Client: The target is the ATP-dependent Clp protease proteolytic subunit from Planctomycetota: MSRSKIHAGPRVPRSRPAEPKEREEDWEIVLNGELDEKSQDLAQRLMELPRRSRGTIFFDSCGGSAFVGLALASLIRLRGLKADGVVAGECSSAALLPFAACERRFVTPHSTLLFHPLRWQSEESVRLEEAAEWARHFQILENDMDALLVRFLGCPAETITRWTRPGRFVSGQELVEAGIARTVTLFDGDLWAQIGKS

The starting minibinder is: SRPKLEMDPDESGITVSMTIDDEGRLRITATYFGPDGIETGTVPFDLDNPRPGTHEFTFRDPDRDRDYTVTITLDEDGNLTITIR

Consultant: All structures and binding outcomes here are computed estimates, not measurements.

Client: Would T19->K strengthen the binder's grip on the target?

Consultant: No, predicted binding stays roughly level with the parent, meaning the best design so far. In the binder's first strand, T19 only grazes target A135 and Q139. The longer lysine rests against Q139, and binder L26 picks up target A132, but these contacts apparently add little.

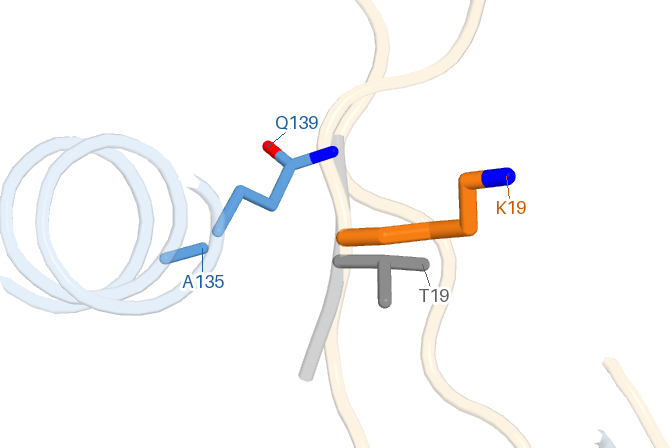
T19->K beside target A135 and Q139, with the old side chain gray, the new one orange and target residues blue. The close-ups each come from a single predicted structure, whose polar contacts are dashed; the discussion ignores those that don't recur across predictions.

Client: Any binding penalty from S1->G?

Consultant: None is predicted, and no bonus either. The binder's first residue loses a backbone hydrogen bond with target E124, which suggests that this link is dispensable.

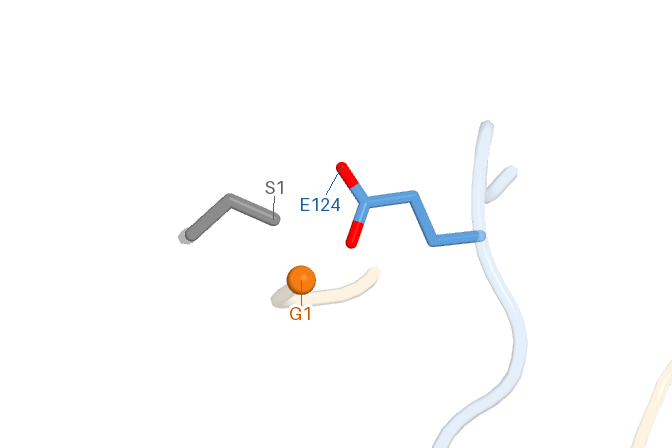
S1->G near target E124, with the old binder overlaid on the new pose.

Client: What is the expected binding consequence of F33->P?

Consultant: Decline. F33, in the binder's second strand, nestles against target L114, H116, G167 and F169. Proline holds none of these, and binder I38 loses target R168. Removing the aromatic ring probably uncovers this patch, and proline may also distort the strand.

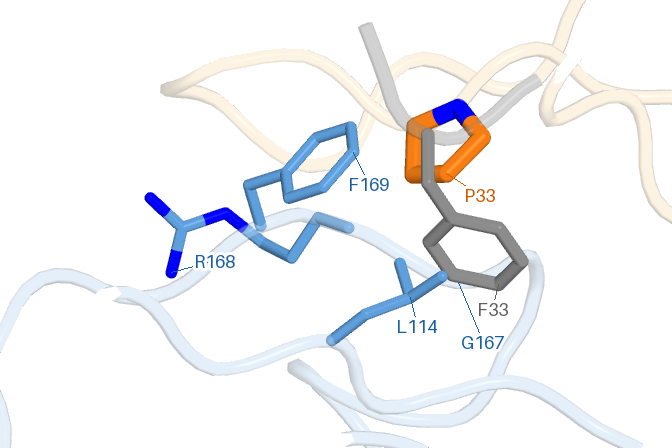
F33->P near target L114, G167, R168 and F169, with the old binder overlaid on the new pose.

Client: Tell me whether T19->Y affects binding.

Consultant: It doesn't appear to in the predictions. Like threonine, tyrosine only brushes target A135 and Q139, although binder L26 again gains target A132. Bulk alone seems insufficient here.

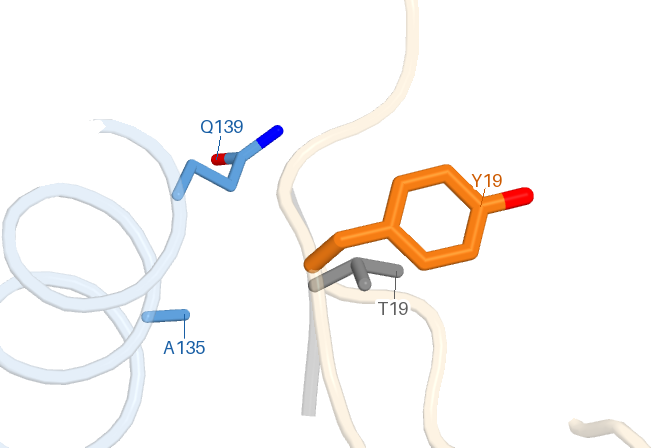
T19->Y beside target A135 and Q139.

Client: Does the D46->V candidate gain or lose affinity compared with the parent?

Consultant: It loses a great deal of predicted affinity. D46 sits in a binder loop and only skims target L128, yet the valine candidate cannot be placed reliably on the target. The contacts don't explain this; perhaps aspartate helps shape the loop.

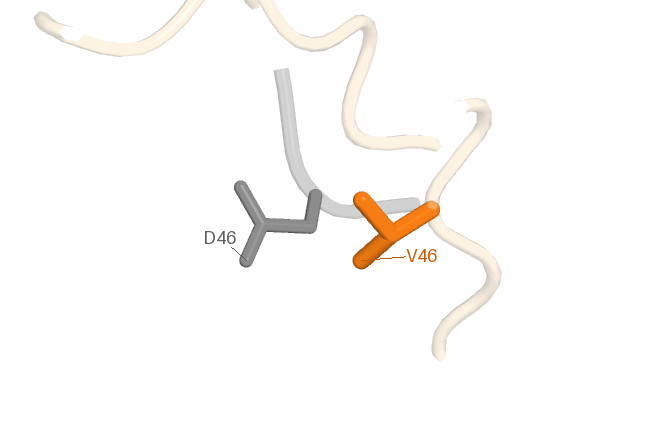
D46->V, with no target residue close enough to draw.

Client: Tell me plainly whether G78->F helps or harms.

Consultant: Neither, really, as modelled. This position in the binder's sixth strand keeps its backbone hydrogen bond with target L128, a bond that uses no side chain. Elsewhere, binder F33 trades target F169 for P166, and binder I38 loses target R168.

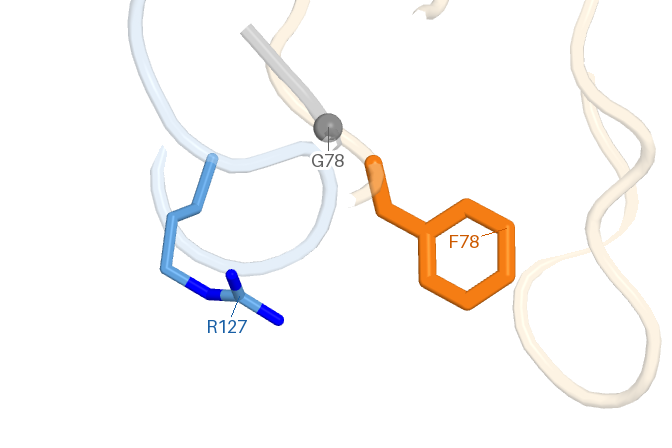
G78->F beside target R127.

Client: Would L80->F tighten the grip?

Consultant: No, it weakens the predicted grip. L80, also in the binder's sixth strand, pairs backbone to backbone with target V126. With phenylalanine the bound arrangement becomes uncertain, so crowding by the ring is only a possible explanation.

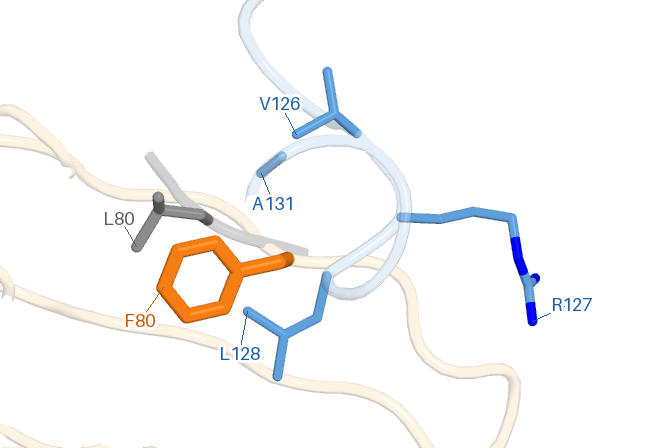
L80->F among target V126, R127, L128 and A131.

Client: Is there a penalty for T19->R?

Consultant: None; it's a predicted bonus, and this candidate becomes the parent. Where threonine hardly reaches the target, arginine lies against target Q139 and forms a salt bridge with E142, despite the like charge of target R165 nearby. Binder L26 gains target A132, but that also happens with lysine and tyrosine. Neither of those makes the salt bridge, so it is the likeliest source of the gain.

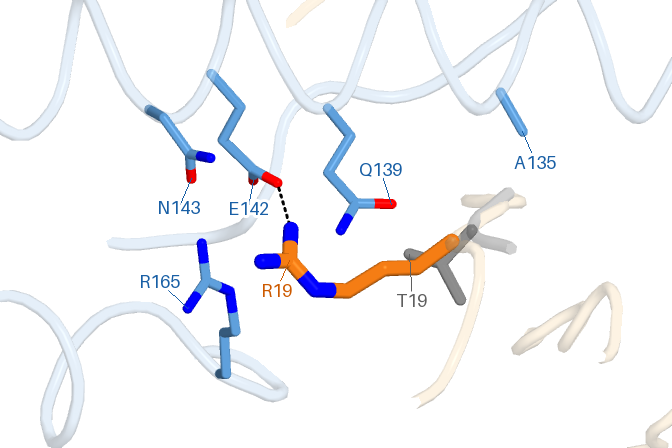
T19->R among target A135, Q139, E142, N143 and R165.

Client: Give me a verdict on the computed effect of P3->Q on binding.

Consultant: None. In the binder's opening loop, P3 touches target W120, W134 and F138, while glutamine keeps only W134. Binder D8 also moves away from the like charge of target E34, which might offset the lost packing. P3 stays.

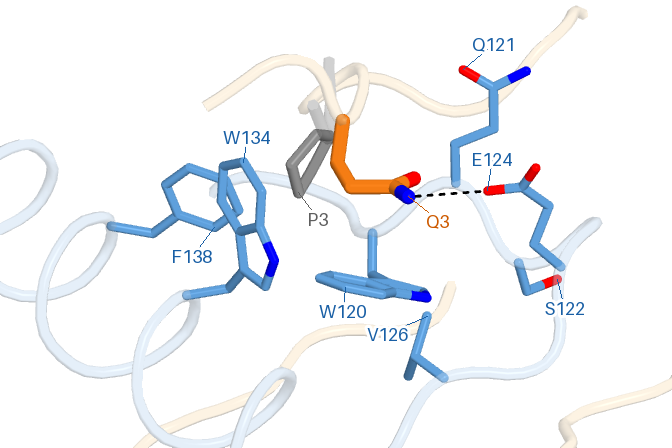
P3->Q near target residues including W120, W134 and F138.

Client: Does L47->K affect how the binder binds?

Consultant: It doesn't appear to, as modelled. Binder loop residue L47 contacts target L128 and A132, and lysine retains only L128. Binder L5 and P50 lose target A66 and L128 respectively, while binder R19 gains a hydrogen bond to target N143 and packing against R165. These shifts may cancel out.

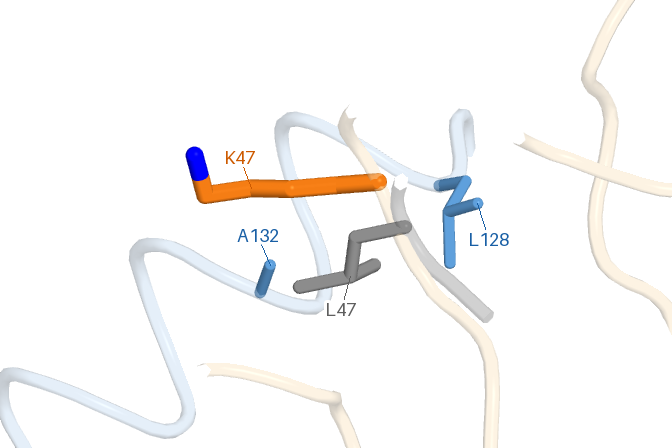
L47->K beside target L128 and A132.

Client: Explain whether T15->V gains or loses affinity against the parent.

Consultant: It gains predicted affinity and joins R19 in the new parent. In the binder's first strand, T15 leans on target R119; valine keeps that contact and adds H116, while binder S17 meets target P117. Replacing a hydroxyl with a methyl preserves the branched shape that strands favor, and probably suits the histidine ring and the arginine's hydrocarbon stem better.

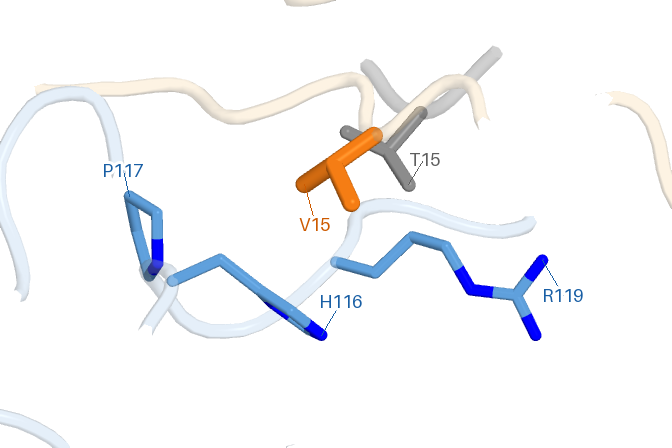
T15->V beside target H116, P117 and R119.

Client: Plainly, does G34->A help or harm?

Consultant: Neither, by prediction. This glycine in the binder's second strand has no lasting target contact, and alanine merely grazes target F169. Binder S1 gains a hydrogen bond to target E124, while binder I38 loses target R168. The parent is unchanged.

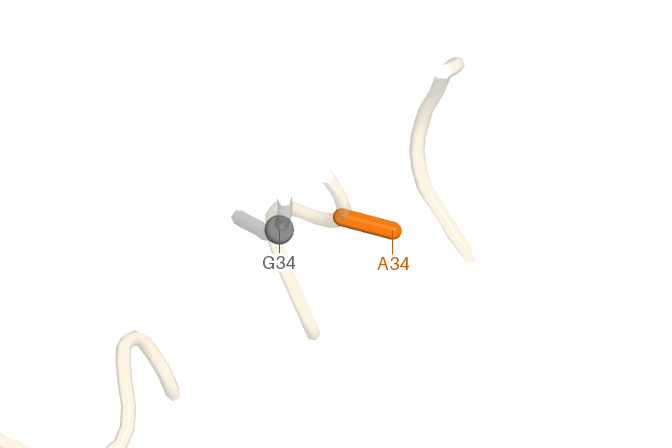
G34->A, with no target residue near enough to show.

Client: Would F33->K + L47->K + L80->Y strengthen the grip?

Consultant: No, predicted binding is far weaker, and no dependable bound arrangement emerges. In the parent, F33 covers the patch around target L114 and F169, L47 touches target L128 and A132, and L80 pairs with target V126. L47->K alone is neutral in an earlier parent, so suspicion falls on the other two changes, but their effects cannot be separated.

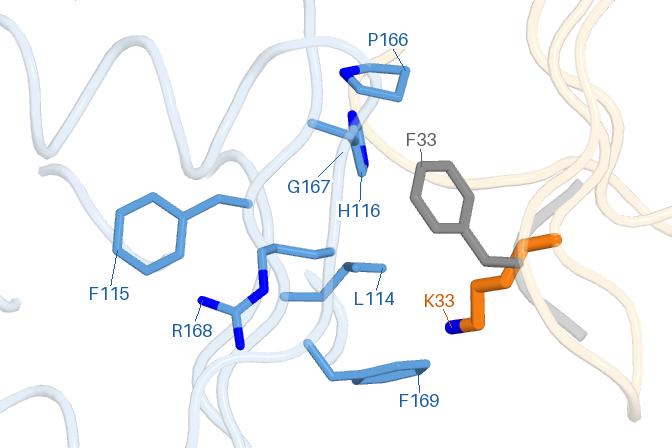
F33->K among target L114, F115, H116, P166, G167, R168 and F169.

Client: Any binding penalty from L47->E?

Consultant: None is expected, nor any bonus. Glutamate keeps target A132 and exchanges packing on L128 for a salt bridge with R136, while binder P50 also loses target L128. This loop position seems to tolerate either charge, and a new salt bridge need not bring a net gain. L47 stays.

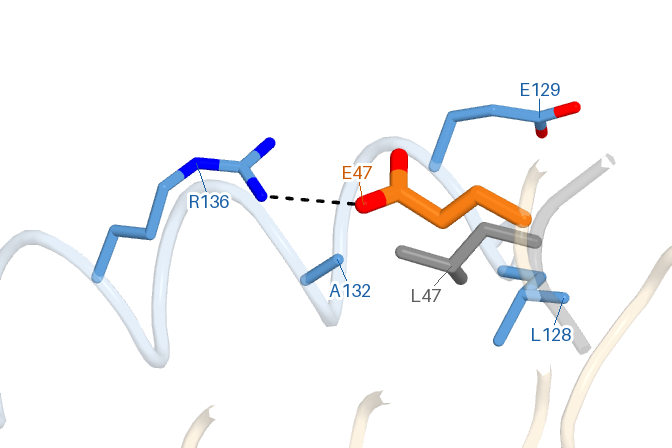
L47->E near target L128, E129, A132 and R136.

Client: Sum up the predicted consequence of F33->W.

Consultant: Decline, and a steep one. Tryptophan touches target G167 and hydrogen bonds to its backbone, but gives up phenylalanine's contacts with L114, H116 and F169. The larger ring probably cannot settle into the same space, and the new bond does not appear to compensate.

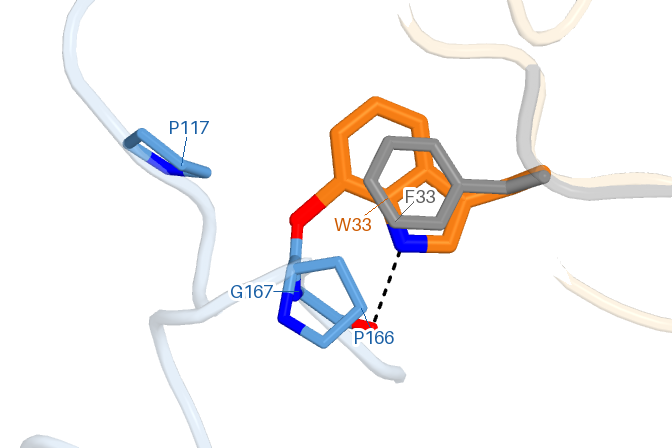
F33->W near target P117, P166 and G167, with the old binder overlaid on the new pose.

Client: Tell me whether L5->P + M18->L + I84->T affects binding.

Consultant: It seems to: predicted binding improves, and all three changes are kept. In the parent's opening loop, L5 has no stable target contact, whereas proline meets target F67, F138 and L141. In the first strand, leucine keeps M18's contact with target W120 and adds A131 and A135. Position 84, in the sixth strand, has no lasting target contact either way.

Elsewhere, binder D8 gains a backbone hydrogen bond with target H116, binder P9 rests against that histidine, and binder L26 loses target A132. Better hydrophobic packing is a plausible cause, but no single change can take the credit.

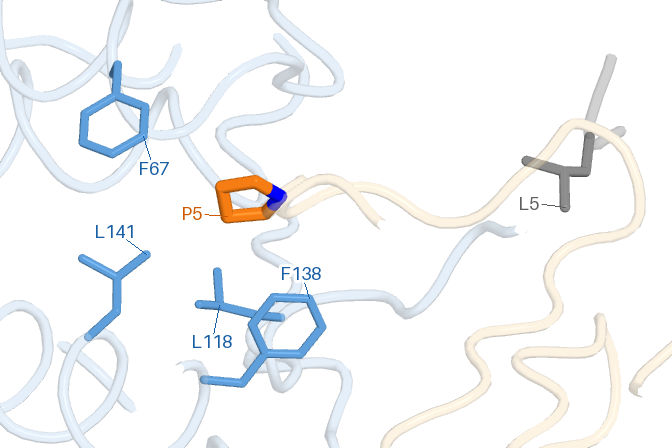
L5->P near target F67, L118, F138 and L141, with the old binder overlaid on the new pose.

Client: Which design is best overall?

Consultant: The one carrying L5->P + T15->V + M18->L + T19->R + I84->T. It is predicted to bind far better than the start, with a confidently modelled interface.

Its sequence is: SRPKPEMDPDESGIVVSLRIDDEGRLRITATYFGPDGIETGTVPFDLDNPRPGTHEFTFRDPDRDRDYTVTITLDEDGNLTITTR

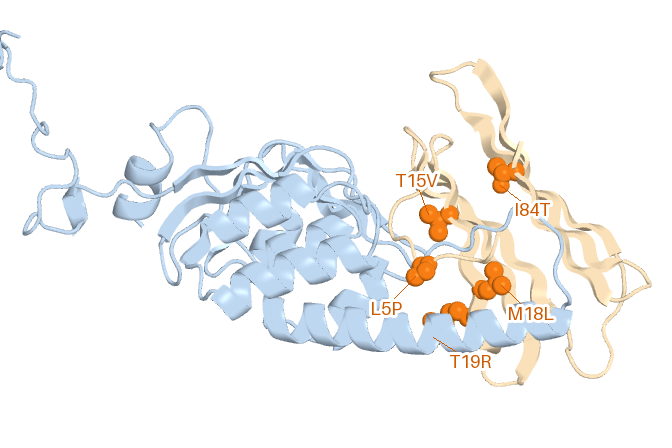
The whole final complex, with the target pale blue, the binder pale orange and side chains that differ from the start as orange spheres.

Client: What does this target want from a binder?

Consultant: The predictions favor closely fitted nonpolar side chains. That means phenylalanine at binder position 33, against target L114, H116, G167 and F169, and valine at 15, against target H116 and R119. Proline at 5 and leucine at 18 also meet hydrophobic surfaces, though they are supported only as a set with threonine at 84. At 19, arginine is favored, probably because it reaches target E142.

Backbone pairing underpins the modelled interface: binder E6, V16, G78 and L80 bond with target R119, W120, L128 and V126 respectively. The predictions favor keeping leucine at 80 and aspartate at 46, while binder positions 1, 3, 34, 47 and 78 tolerate the changes tried. They argue against proline or tryptophan at 33, phenylalanine at 80, valine at 46, and the combination F33->K + L47->K + L80->Y.